Side-chain replacements in a minibinder for a ComF family protein

The target is a ComF family protein from Bacteroidales, and the sequence used may represent just one of its domains.

Target sequence: MKNPFATMKLSVVLKDFISLFYPQLCVGCSEALVGDELFFCSECLQQLPKTNHHLHPNNAAFEQLAGKFPIQKACAYLYYNKGGLGQTTITSIKYHGNIALGEWIGRYLAEELKSSGFFESIECIIPVPLHKSKLRKRGFNQSEAIAKGISAITGIPMETQTLYRKQANTTQTKKGLYDRWKNTEGLFLTKNNDQLANQHILLLDDVLTTGSTLEACARALLQTPNLKISVLTVAIA

The site combines a basic patch (K134, K137, R165), an aromatic and aliphatic surface (Y178, W181, L187), a loop bearing T209 and T210, and a helix presenting Q87, T91, K94 and Y95. A 72-residue minibinder faces it with its first, second and fourth helices.

Starting binder: NEILEFLSILDLYFDDLDDNDDLKKELKKFARKLAKENGDDEDLQDVIDAMDADDDEELDRRIIRAIRRARR

All structures and effects on binding described here come from computation, not from experiments. Each variant is compared with the reference, the best design so far, and replacements always refer to the binder.

1. On the first helix, D16 forms a salt bridge with target R165; on the fourth, D60 pairs with target K94 and hydrogen-bonds to Y95. What does D16Y/D60E do? Predicted binding is essentially unchanged, so the reference stays. E60 keeps both interactions, while Y16 lies against target H131, A168 and L187 and bonds to the K166 backbone. Binder L12 loses its backbone bond to R165, but binder D15 takes over the salt bridge, so gains may offset losses.

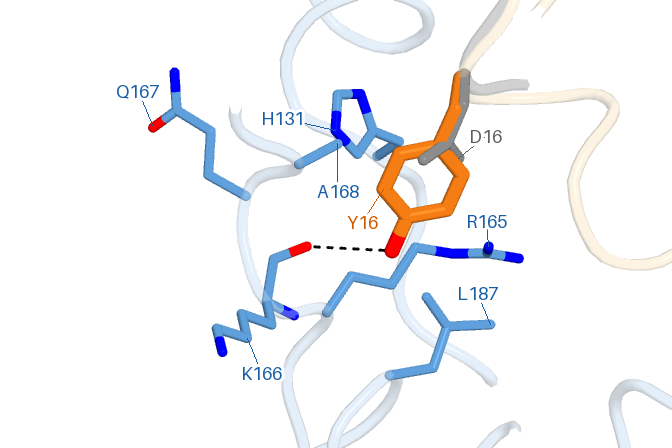
D16Y near target H131, R165, A168 and L187, with the old side chain gray, the new one orange and target residues blue. Only one of the repeated predictions is pictured each time, with dashes for its possible hydrogen bonds; some don't hold up in repeat predictions, and the text doesn't count them.

2. F6, on the first helix, has no lasting target contact, while E57, on the fourth, rests on target Y95 and hydrogen-bonds to H96. How does F6M/E57D fare? It reduces predicted binding and is dropped. M6 reaches target Y178, but D57 keeps only the Y95 contact. Aspartate may be too short to reach H96, although either replacement could be responsible.

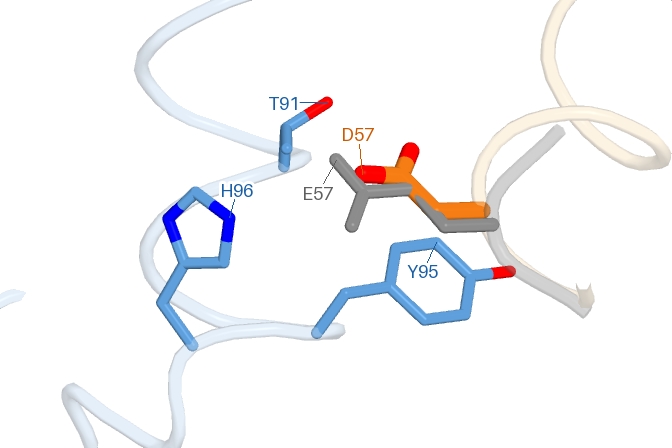
E57D beside target T91, Y95 and H96.

3. Second-helix L23 leans on target W181, and fourth-helix R65 sits near the like-charged target K82. What follows from L23I/R65N? Predicted binding stays level, and neither is kept. I23 leaves W181 and only grazes target A168 and N169, while neutral N65 contacts K82. Relief of repulsion might balance the lost packing.

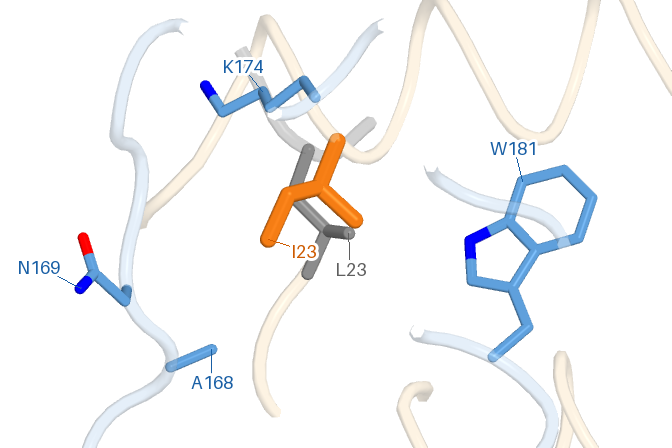
L23I among target A168, N169, K174 and W181.

4. F30, on the second helix, touches target Y178, and E57 engages target Y95 and H96. Does F30Y/E57K matter? Predicted binding hardly moves, leaving the reference in place. Y30 retains Y178; K57 retains Y95 and the H96 hydrogen bond and also reaches target T91. Since the charge reversal is tolerated, reach may count for more than charge at position 57.

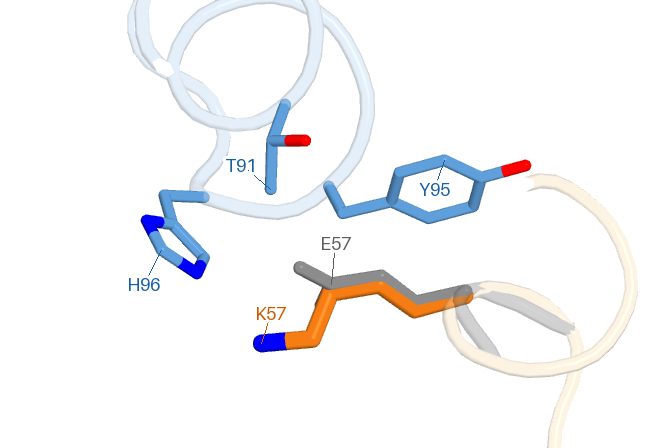
E57K with target T91, Y95 and H96.

5. On the first helix, S8 lies against target T210 and D11 hydrogen-bonds to target T209. What comes of S8G/D11Y? Predicted binding is improved, and this variant becomes the reference. Y11 lays its ring on T209 and hydrogen-bonds to target K94. G8 only brushes T210 and S212, while binder L4 gains contact with T210 and binder D16 bonds to target H131. Tyrosine plausibly bridges two parts of the site as glycine makes room, but their contributions cannot be separated.

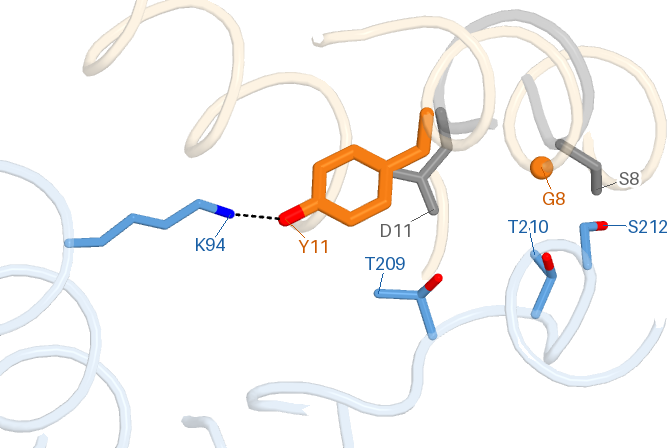
S8G and D11Y facing target K94, T209, T210 and S212.

6. In the reference, loop residue N20 hydrogen-bonds to the backbone of target A168, and R65 remains near target K82. What about N20D/R65H? Predicted binding is about the same, and the pair is set aside. D20 and H65 make only glancing contact with A168 and K82, respectively. Losing a hydrogen bond may cancel any benefit of easing the repulsion, or both effects may be small.

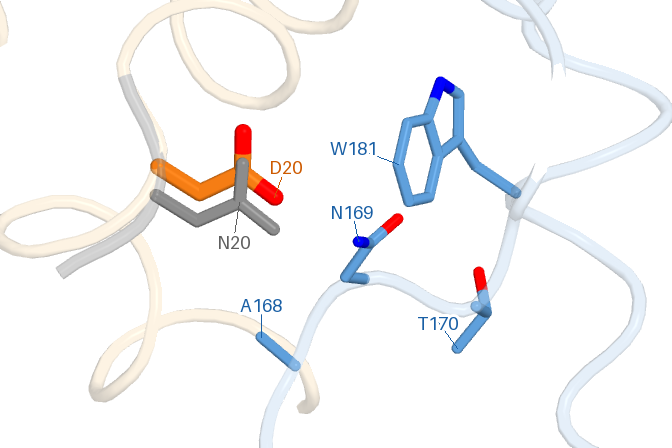
N20D near target A168, N169, T170 and W181.

7. First-helix I9 contacts target K182, while Y13 nestles against target A168, W181 and L187 and bonds to the W181 backbone. How does I9V/Y13F compare? Predicted binding is reduced, so both original residues stay. V9 touches target Y178, W181 and K182. F13 preserves the ring's packing but lacks the hydroxyl for the hydrogen bond. That loss is a possible cause, though the smaller valine may contribute.

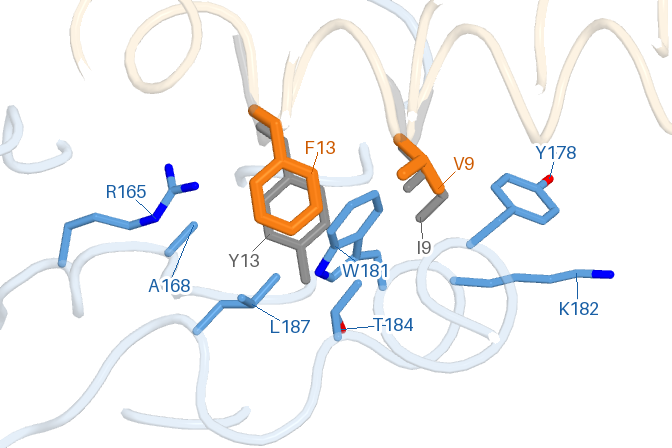
I9V and Y13F with target A168, Y178, W181, K182 and L187.

8. G8 skims target T210 and S212, and D60 makes polar contacts with target K94 and Y95. What is the effect of G8N/D60V? Predicted binding is sharply reduced, and the variant is discarded. N8 hydrogen-bonds to T210, but V60 merely rests on Y95. Binder Y11 also loses K94, and binder L4 loses T210. Valine probably leaves the lysine without its polar partners, and asparagine may displace the first helix; new contacts from binder F14 and D15 do not compensate.

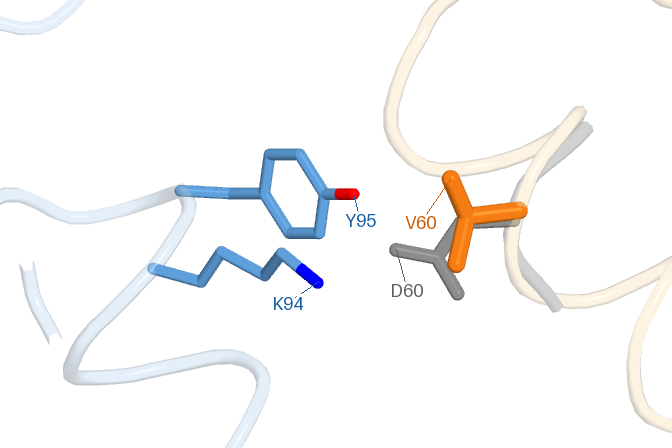
D60V next to target K94 and Y95.

9. D16 now engages target H131, R165 and A168, while E57 still meets target Y95 and H96. Where does D16W/E57I lead? To a large reduction in predicted binding, so the reference stands. The model cannot place this binder reliably, leaving no new contacts to interpret. Tryptophan may fit poorly where tyrosine was accommodated, and isoleucine cannot supply a side-chain hydrogen bond to H96, but both explanations are tentative.

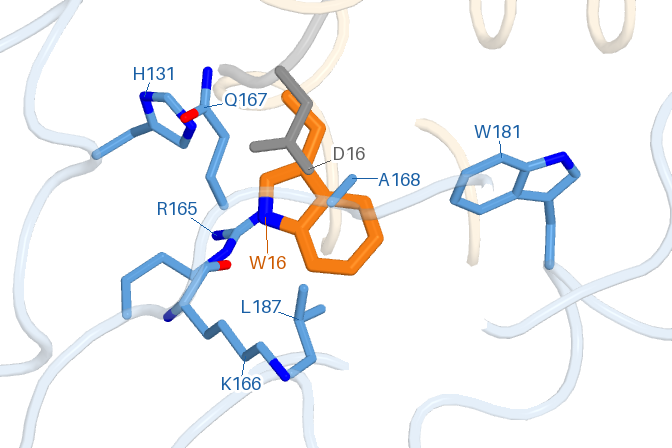
D16W, with the variant overlaid on the reference pose, near target H131, R165, A168 and W181.

10. With D16 salt-bridged to target R165 and F30 against target Y178, what does D16Y/F30W bring? Predicted binding is effectively unchanged, and neither replacement is adopted. Y16 spreads over target H131, R165, A168 and L187 and bonds to the K166 backbone; W30 touches target Y178 and W181. However, binder F6 loses Y178 and binder Y13 loses its bond to W181. The larger rings seem to trade some contacts for others.

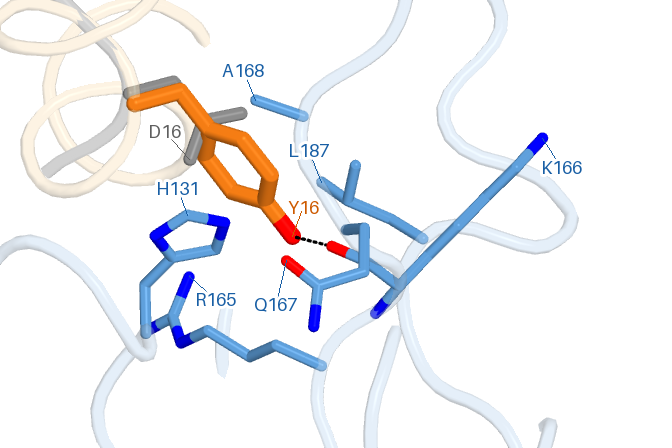
D16Y alongside target H131, R165, K166, A168 and L187.

11. F30 contacts target Y178, and fourth-helix D56 forms salt bridges with target K134 and K137. What happens with F30V/D56W? Predicted binding holds steady, as does the reference. V30 still reaches Y178, whereas W56 gives up the lysines and scarcely meets target Y95. Binder D19 replaces D18 as a partner for K137, and binder D15 pairs with target R138, suggesting that nearby acids can cover for one another.

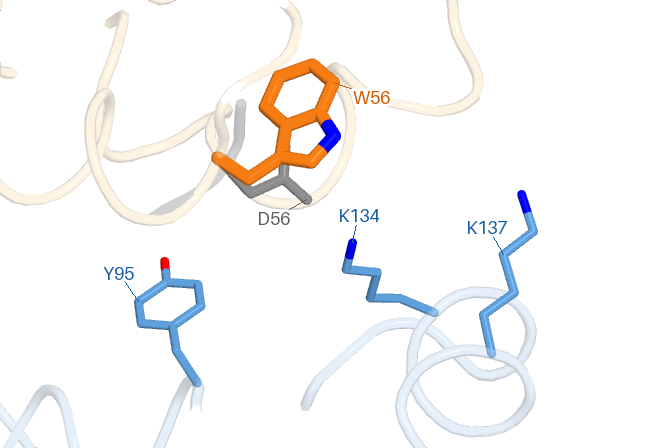
D56W with target Y95, K134 and K137.

12. On the fourth helix, R61 touches target Q87 and R65 neighbors target K82. How does R61I/R65H turn out? It improves predicted binding and becomes the reference. I61 fits against Q87 and target T91, and H65 settles on K82. Added nonpolar packing and less positive charge near a basic target surface are likely reasons. R65H brought no gain alongside N20D, which hints at a role for I61, but neither is tested alone.

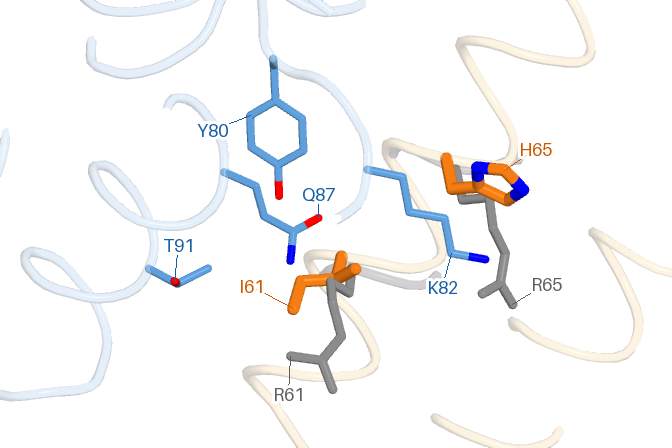
R61I and R65H facing target Y80, K82, Q87 and T91.

13. D16 interacts with target H131, R165 and A168, and first-helix D18 pairs with target K134 and K137. What results from D16I/D18E? Predicted binding is greatly reduced, and the variant is abandoned. No dependable pose emerges, so contacts cannot explain the result. Since E18 keeps its charge, suspicion falls on I16, which has neither aspartate's carboxylate nor tyrosine's hydroxyl, but this remains a guess.

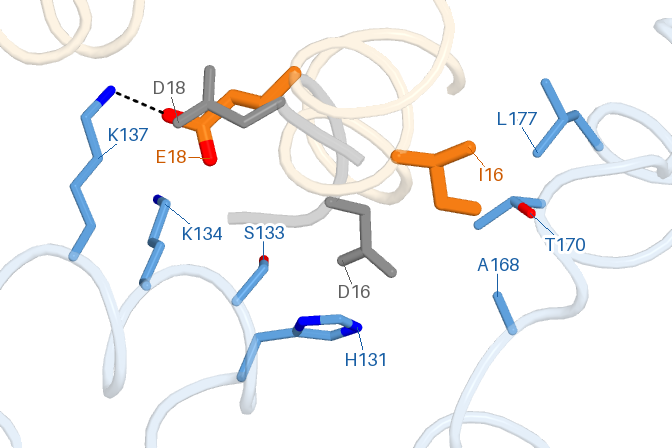
D16I and D18E near target H131, S133, K134, K137 and A168.

14. Second-helix D22 has no persistent target contact, while fourth-helix R71 hydrogen-bonds to the backbone at target T209 and A237. Does D22E/R71Q make a difference? Predicted binding is much the same, and the reference is retained. E22 reaches target T170, and Q71 keeps the T209 bond but loses A237. That bond may be dispensable or offset by the new contact.

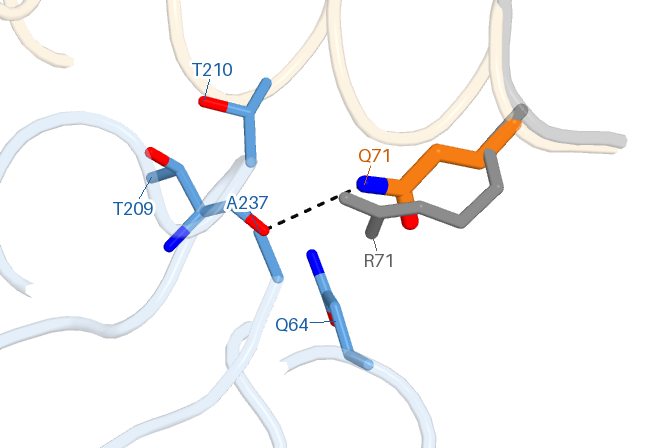
R71Q beside target Q64, T209, T210 and A237.

15. At the end of the first helix, D18 pairs with target K134 and K137, and D19 hydrogen-bonds to target S133. What does D18Q/D19T do? It leaves predicted binding about unchanged and is not carried forward. Q18 just brushes K134, and T19 just brushes target H131 and S133. These interactions may add little, perhaps because binder D56 can also serve the lysines.

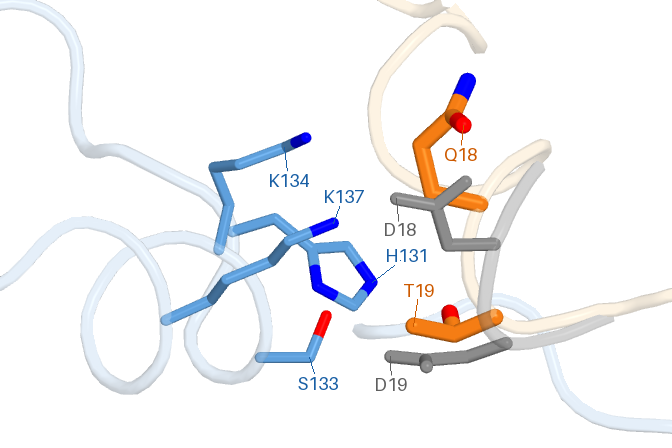
D18Q and D19T with target H131, S133, K134 and K137.

The best design is variant 12, carrying S8G/D11Y/R61I/R65H. Its interface is modelled with confidence, and its predicted binding is improved over the start.

Final binder: NEILEFLGILYLYFDDLDDNDDLKKELKKFARKLAKENGDDEDLQDVIDAMDADDDEELDIRIIHAIRRARR

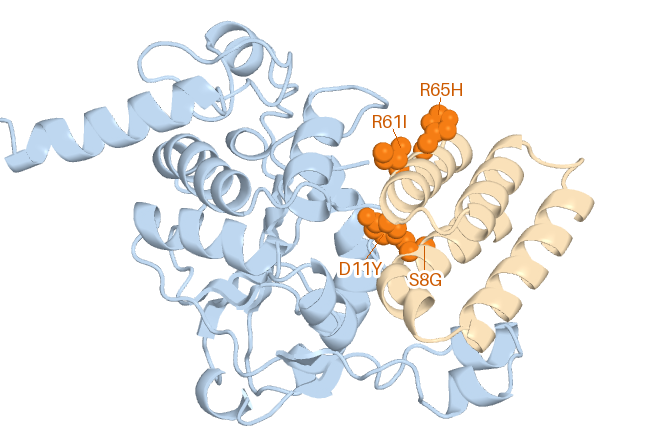
The final complex, with the target pale blue, the binder pale orange and side chains that differ from the start as orange spheres.

With the caution that replacements came in pairs, the predictions favor an interface carried by the first and fourth helices. On the first, they favor glycine at 8 with a tyrosine at 11 spanning target T209 and K94, and a tyrosine at 13 against target W181. The unvaried L12 packs on target L187 nearby. Position 16 accepts aspartate or tyrosine beside target R165. On the fourth helix, they favor a long polar side chain at 57 for target H96, an acid at 60 for target K94, and isoleucine at 61 with histidine at 65 along target Q87, T91 and K82.

Binder positions 19, 30 and 56 appear forgiving. The combinations to avoid, by these predictions, are those putting tryptophan or isoleucine at 16, aspartate or isoleucine at 57, valine at 60 with asparagine at 8, or phenylalanine at 13 with valine at 9.